Client: The target is a DUF4160 domain-containing protein from Cytophagales: MFSSFDGIRIYIYPRDHNPPHFHVYYAEYEALIDIRTLEIIAGNLPGKQAKRVQKWAILLQDELLNEFIRLQQP

The starting binder is a nanobody, numbered sequentially along its chain: EVQLVESGGGLVQAGGSLRLSCAASGFTIGKYAVTWYRQAPGKEREWVAAITGNGVTFYADSVKGRFTISRDNSKNTVYLQMNSLKPEDTAVYYCNVLASLRPYTAERYWGQGTQVTVSS

Computed backbone of the complex, before any changes:
Amino acid sequence: MFSSFDGIRIYIYPRDHNPPHFHVYYAEYEALIDIRTLEIIAGNLPGKQAKRVQKWAILLQDELLNEFIRLQQP
Amino acid sequence: EVQLVESGGGLVQAGGSLRLSCAASGFTIGKYAVTWYRQAPGKEREWVAAITGNGVTFYADSVKGRFTISRDNSKNTVYLQMNSLKPEDTAVYYCNVLASLRPYTAERYWGQGTQVTVSS
């Protein structure tokens, strides 16, 4: 788990595909968010939680990208 | 050559307005999230505002209600409209983007900065 807040759980997985992204879990919802655009590229989230995650991710783009890259390495 | 170029800075009286531009060349700024930071002398770089690829905007509390970020992809440019300027807004303003110009990578690109000076 990369981070957790307000019932939202953030994961970055090894051996994942481009574009660079992270996974978001909230209750029964799951979404993939592109680290570069901060858009949902798969799944969905309620609008409030999507904005909460996007605001958080703006401040952590470099950290999210660094962890994504680290986890793709053998 | 890939560049971000800020413009529109200058000297303005307190209460005045400026519009900053962040123009991309050598790549399409497209749907990338774009962020404005500022740095005053002797201080750490401070986050100011951001716009996501699909146009959702966020602001630091210190500028909320006074600054507006927007994008015009037809001009390959992101703007920061700054109203009700205060001396505390005096800084060099930088835009930046985390972009993938090659497959399998992403890199952060910064502009050179534009000076904003607000006098009382």

Consultant: Every structure and outcome here reflects how a prediction model sees the interface, and none is a laboratory measurement.

Client: What happens on changing the binder's phenylalanine 58 to asparagine?

Consultant: Phe58, in CDR2, lies against the target's Lys51, Gln54, Lys55 and Ile58. The variant scores below the starting design, which remains the reference. Asn58 only grazes target Lys55, Ile58 and Leu59, so a short polar side chain probably covers this helical surface poorly.

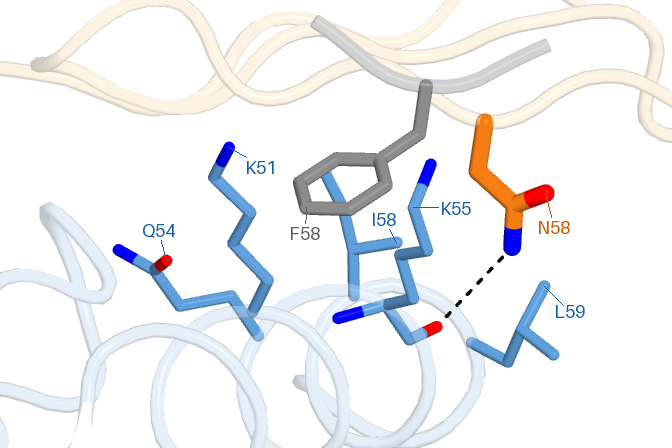
Binder phenylalanine 58 to asparagine, with the old side chain gray, the new one orange, and target Lys51, Gln54, Lys55, Ile58 and Leu59 blue. The close-ups each come from a single predicted structure, whose polar contacts are dashed; some don't hold up in repeat predictions, and the text doesn't count them.

Client: And alanine 33 to tyrosine, in CDR1?

Consultant: Ala33 makes a backbone-to-backbone hydrogen bond with target Arg36 and rests against Thr37 and Leu38. This is a large predicted loss. The nanobody cannot be placed with confidence, so there are no new contacts to interpret. Perhaps the ring does not fit where the two backbones meet.

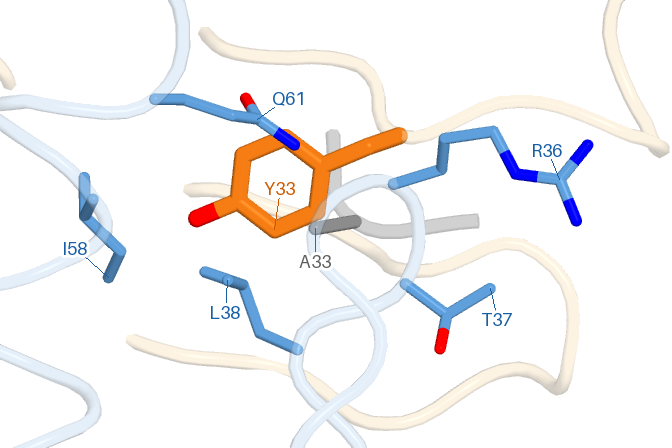
Binder alanine 33 to tyrosine, with target Arg36, Thr37, Leu38, Ile58 and Gln61.

Client: What about lysine 31 to threonine in the same loop?

Consultant: Lys31 only brushes target Thr37 and Glu39. The mutation brings a predicted gain, and this variant becomes the reference. Thr31 keeps just a faint contact with target Thr37, so the contacts do not explain the gain.

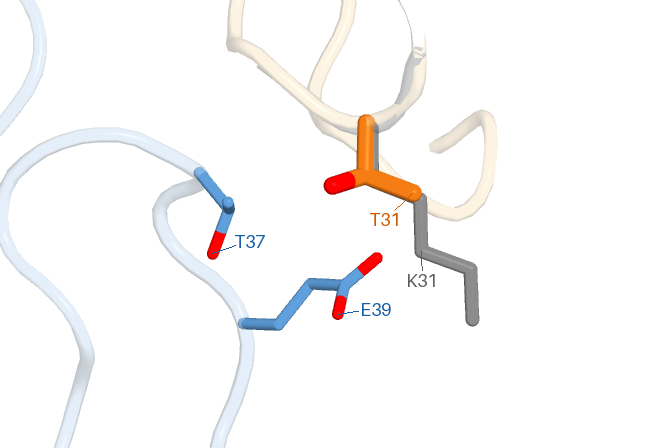
Binder lysine 31 to threonine, beside target Thr37 and Glu39.

Client: With Thr31 in place, how does alanine 33 to leucine fare?

Consultant: The alanine holds the backbone bond to target Arg36 and touches Thr37 and Leu38. Leucine scores above the reference and is carried forward. It keeps those contacts, while binder Thr52 comes away from target Leu38. It may fill this partly hydrophobic space better than alanine without needing as much room as tyrosine.

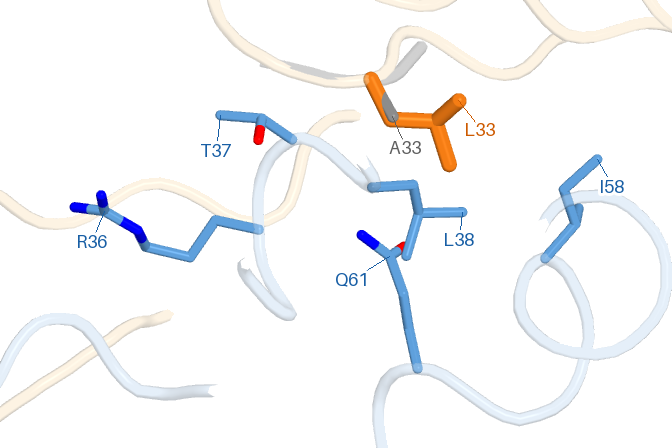
Binder alanine 33 to leucine, with target Arg36, Thr37, Leu38, Ile58 and Gln61.

Client: What does phenylalanine 58 to leucine do in CDR2?

Consultant: The ring covers target Lys51, Gln54, Lys55 and Ile58. This variant scores far below the reference. Leu58 touches the same residues, and binder Asp61 gains a salt bridge to target Lys55. However, binder Tyr32 loses its packing on target Arg36, Leu33 loses its backbone bond there, and binder Ala50 leaves target Ile58. The cost may lie in how the whole nanobody sits.

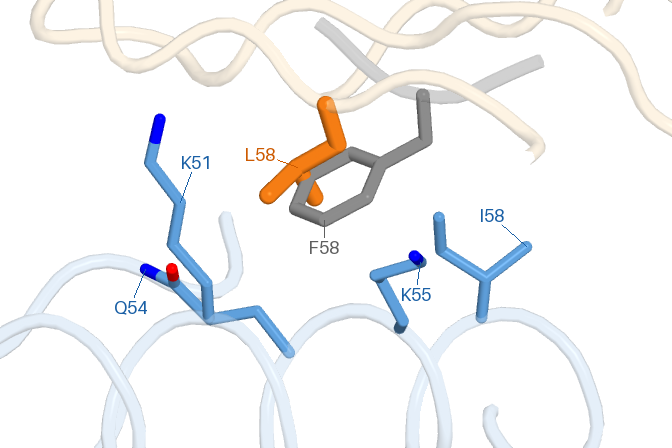
Binder phenylalanine 58 to leucine, against target Lys51, Gln54, Lys55 and Ile58.

Client: And the binder's asparagine 54 to tyrosine?

Consultant: Asn54, in CDR2, rests on target Glu39 and hydrogen-bonds to it through the backbone. The variant scores about level with the reference, so it is not adopted. Tyr54 makes the same contacts, plausibly because a backbone bond needs no particular side chain.

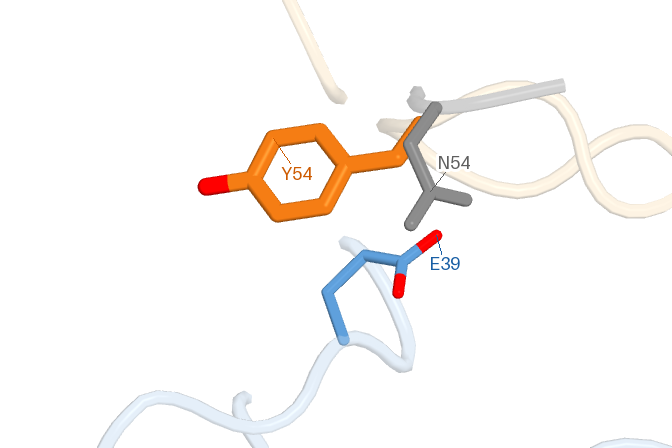
Binder asparagine 54 to tyrosine, beside target Glu39.

Client: What about tyrosine 32 to phenylalanine together with leucine 98 to phenylalanine?

Consultant: Tyr32 in CDR1 leans on target Arg36, and Leu98 in CDR3 on target Gln61 and Leu65. The pair gives a large predicted loss. Phe32 has no lasting target contact, Phe98 adds target Arg36 to the leucine's partners, and binder Leu33 loses its backbone bond. Crowding around Arg36 is plausible, but neither mutation can be blamed separately.

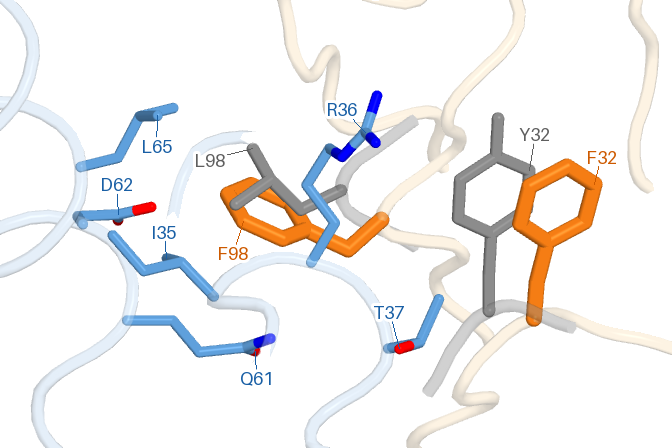
Binder tyrosine 32 to phenylalanine and leucine 98 to phenylalanine, with target Arg36, Thr37, Gln61 and Leu65.

Client: How does threonine 105 to aspartate turn out?

Consultant: Thr105, in CDR3, makes no consistent contact with the target. The result is a predicted loss. Asp105 makes none either, although binder Tyr104 now meets target Phe68. The contacts leave this loss unexplained.

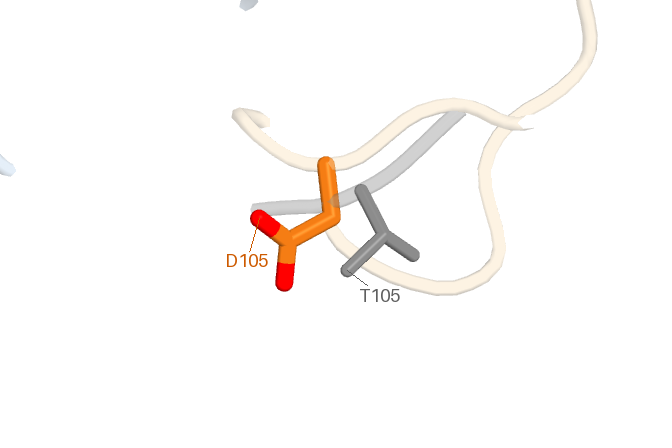
Binder threonine 105 to aspartate, with no target residue near enough to draw.

Client: What if leucine 98 changes to tyrosine?

Consultant: Binder Leu98 sits against target Gln61 and Leu65. Tyrosine scores far below the reference. It keeps those partners, reaches target Arg36 and hydrogen-bonds to Asp62, but binder Tyr32 and Leu33 lose their packing and backbone bond, respectively, with Arg36. That bond also disappears in the variant containing Phe98, suggesting that a ring here displaces CDR1 from the target loop.

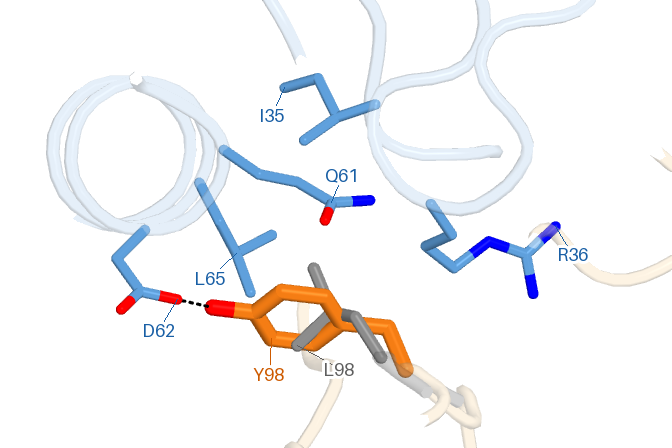
Binder leucine 98 to tyrosine, with target Ile35, Arg36, Gln61, Asp62 and Leu65.

Client: And tyrosine 32 to glutamine?

Consultant: The binder's ring lies along target Arg36, and replacing it is a predicted loss. Gln32 finds no steady partner, binder Leu33 loses its backbone bond, and binder Ala106 leaves target Leu65. Binder Thr57 and Tyr59 gain backbone hydrogen bonds to target Lys51 and Lys55, and binder Leu98 meets Arg36, apparently without compensating. A flat ring probably supports the arginine better than a flexible amide does.

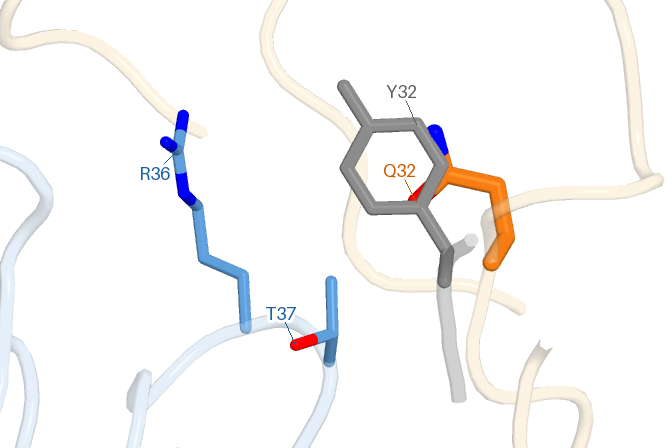
Binder tyrosine 32 to glutamine, near target Arg36 and Thr37.

Client: What about tyrosine 32 to glutamate?

Consultant: Again the old residue's partner is target Arg36, which is positively charged. The variant scores below the reference. Glu32 forms no salt bridge and only skims target Thr37, while binder Leu98 picks up contact with Arg36. An opposite charge seems no substitute for the ring's packing.

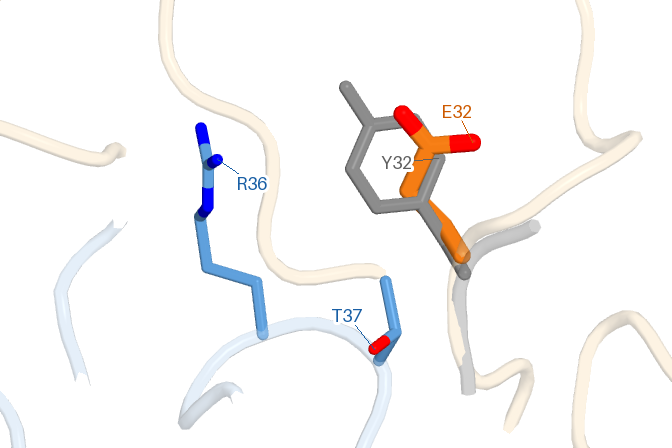
Binder tyrosine 32 to glutamate, near target Arg36 and Thr37.

Client: How does asparagine 54 to serine compare?

Consultant: Binder Asn54 has both packing and a backbone bond with target Glu39. Serine brings a predicted loss. It keeps the backbone bond and trades the packing for another hydrogen bond, while binder Ser100 loses its hydrogen bond to target Arg36. Serine may be too small to cover Glu39 as asparagine and tyrosine do.

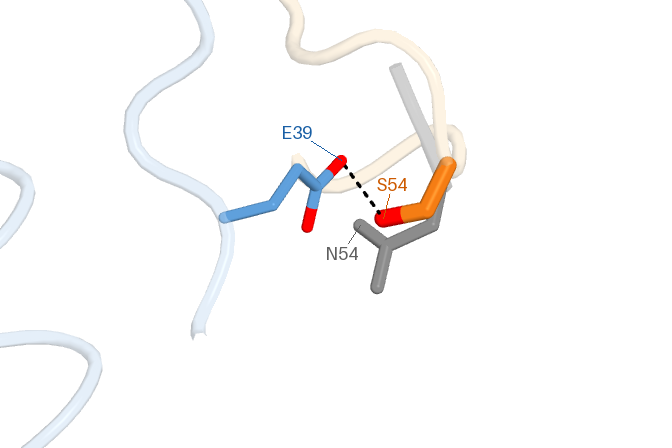
Binder asparagine 54 to serine, beside target Glu39.

Client: And threonine 31 to phenylalanine?

Consultant: Binder Thr31 makes only glancing contact with target Thr37. This variant scores below the reference, even though Phe31 settles against target Arg36 and Thr37. The added contacts do not account for that. Since threonine also scores above lysine, a compact residue may suit this position.

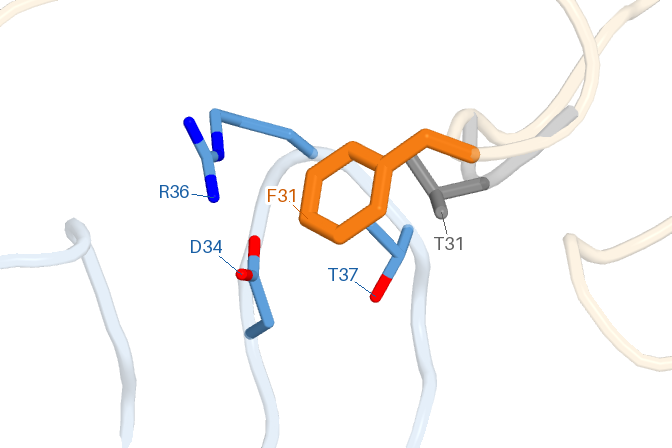
Binder threonine 31 to phenylalanine, with target Asp34, Arg36 and Thr37.

Client: What comes of combining asparagine 54 to tyrosine with phenylalanine 58 to leucine?

Consultant: Binder Asn54 contacts target Glu39, and binder Phe58 spans target Lys51, Gln54, Lys55 and Ile58. Together the mutations give a predicted gain, and both enter the reference.

Tyr54 keeps the Glu39 contacts, while Leu58 now lies on target Lys55, Ile58 and Leu59. Binder Thr52 gains packing on target Ile58, and binder Val56 on target Gln54 and Lys55. Binder Lys64 is no longer near the like charge of target Lys55. Binder Leu33 and Ala106 give up contacts with target Thr37 and Arg36, respectively.

Alone, the tyrosine is neutral and the leucine a large predicted loss, so the gain belongs to the combination. It probably lets CDR2 settle differently along the target helix.

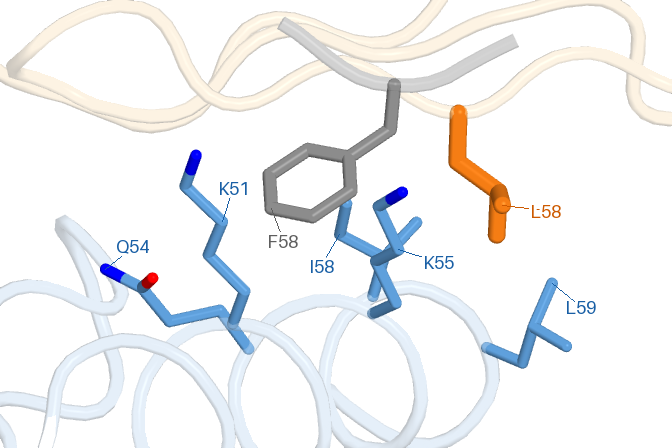
Binder phenylalanine 58 to leucine, with target Lys51, Gln54, Lys55, Ile58 and Leu59.

Client: From there, what does serine 100 to arginine do?

Consultant: Ser100, in CDR3, touches target Arg36 and hydrogen-bonds to it. The mutation is a predicted loss. Arg100 hardly contacts that residue, and the bond is gone. A long, positive side chain is likely a poor neighbor for another arginine.

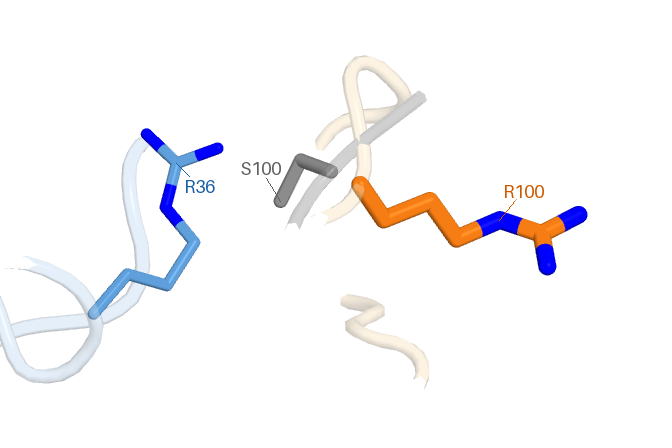
Binder serine 100 to arginine, beside target Arg36.

Client: And glycine 53 to proline with alanine 106 to glycine?

Consultant: Gly53 in CDR2 hydrogen-bonds through its backbone to target Thr37 and Glu39, while Ala106 in CDR3 rests on target Leu65. The variant scores far below the reference. Pro53 touches the glycine's partners without bonding to them, Gly106 scarcely reaches Leu65, and the nanobody shifts.

Binder Tyr32 and Ala50 lose their packing on target Arg36 and Ile58, and binder Leu33 loses its backbone bond. Binder Leu33, Trp47 and Thr52 gain packing on target Thr37, Lys55 and Glu39, respectively. Proline lacks a backbone amide hydrogen and glycine lacks alanine's methyl group, so either mutation could contribute.

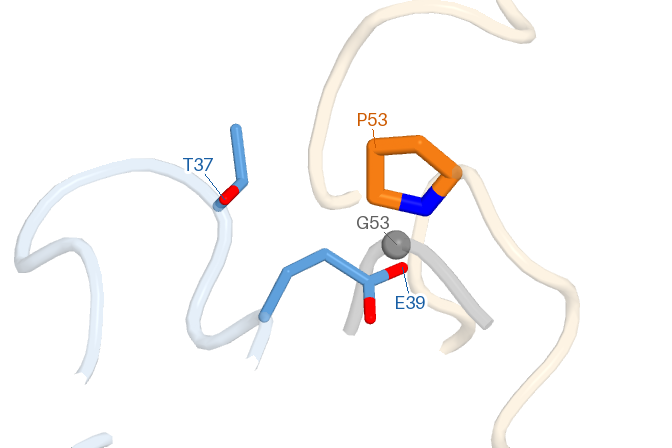
Binder glycine 53 to proline, with target Thr37 and Glu39.

Client: Which design is best overall?

Consultant: It combines lysine 31 to threonine, alanine 33 to leucine, asparagine 54 to tyrosine and phenylalanine 58 to leucine. It scores far above the start, and its interface is predicted with confidence.

Its sequence is: EVQLVESGGGLVQAGGSLRLSCAASGFTIGTYLVTWYRQAPGKEREWVAAITGYGVTLYADSVKGRFTISRDNSKNTVYLQMNSLKPEDTAVYYCNVLASLRPYTAERYWGQGTQVTVSS

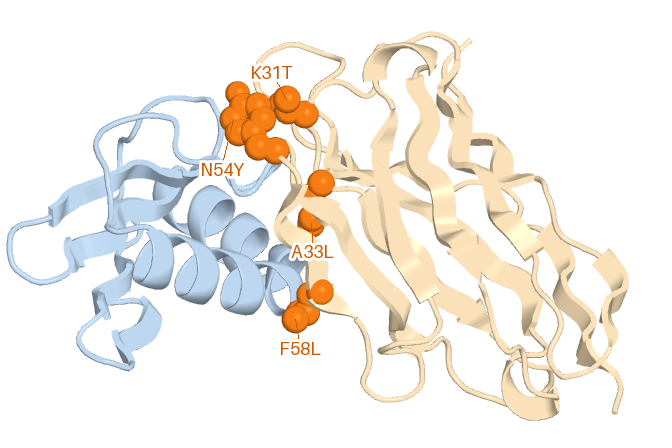
The whole final complex, with the target pale blue, the binder pale orange and the side chains that differ from the start as orange spheres.

Client: So what does this target want from a binder?

Consultant: The predictions favor a close fit to the target loop from Arg36 to Glu39. Binder Leu33 and Gly53 pair with its backbone, Tyr32 lays a ring against Arg36, and the small, polar Ser100 hydrogen-bonds to that arginine. They also favor compact threonine at binder position 31, medium-sized aliphatic leucine at 33, and enough side chain at 54 to cover Glu39.

On the target's helical surface, the favored design surrounds Ile58 with binder Trp47, Ala50, Thr52 and Leu58, although that leucine is favored over phenylalanine only alongside Tyr54. Binder Leu98 and Ala106 offer nonpolar surfaces to target Leu65, and binder Arg108, which no variant tests, forms a salt bridge with target Asp62.

In the binder, the predictions argue against phenylalanine at 31, tyrosine at 33 or 98, glutamine or glutamate at 32, serine at 54, asparagine at 58, arginine at 100 and aspartate at 105. They also disfavor Phe32 paired with Phe98, and Pro53 paired with Gly106. Above all, they favor preserving the backbone bond between binder position 33 and target Arg36: every variant that loses it scores below its reference, whatever contacts it gains.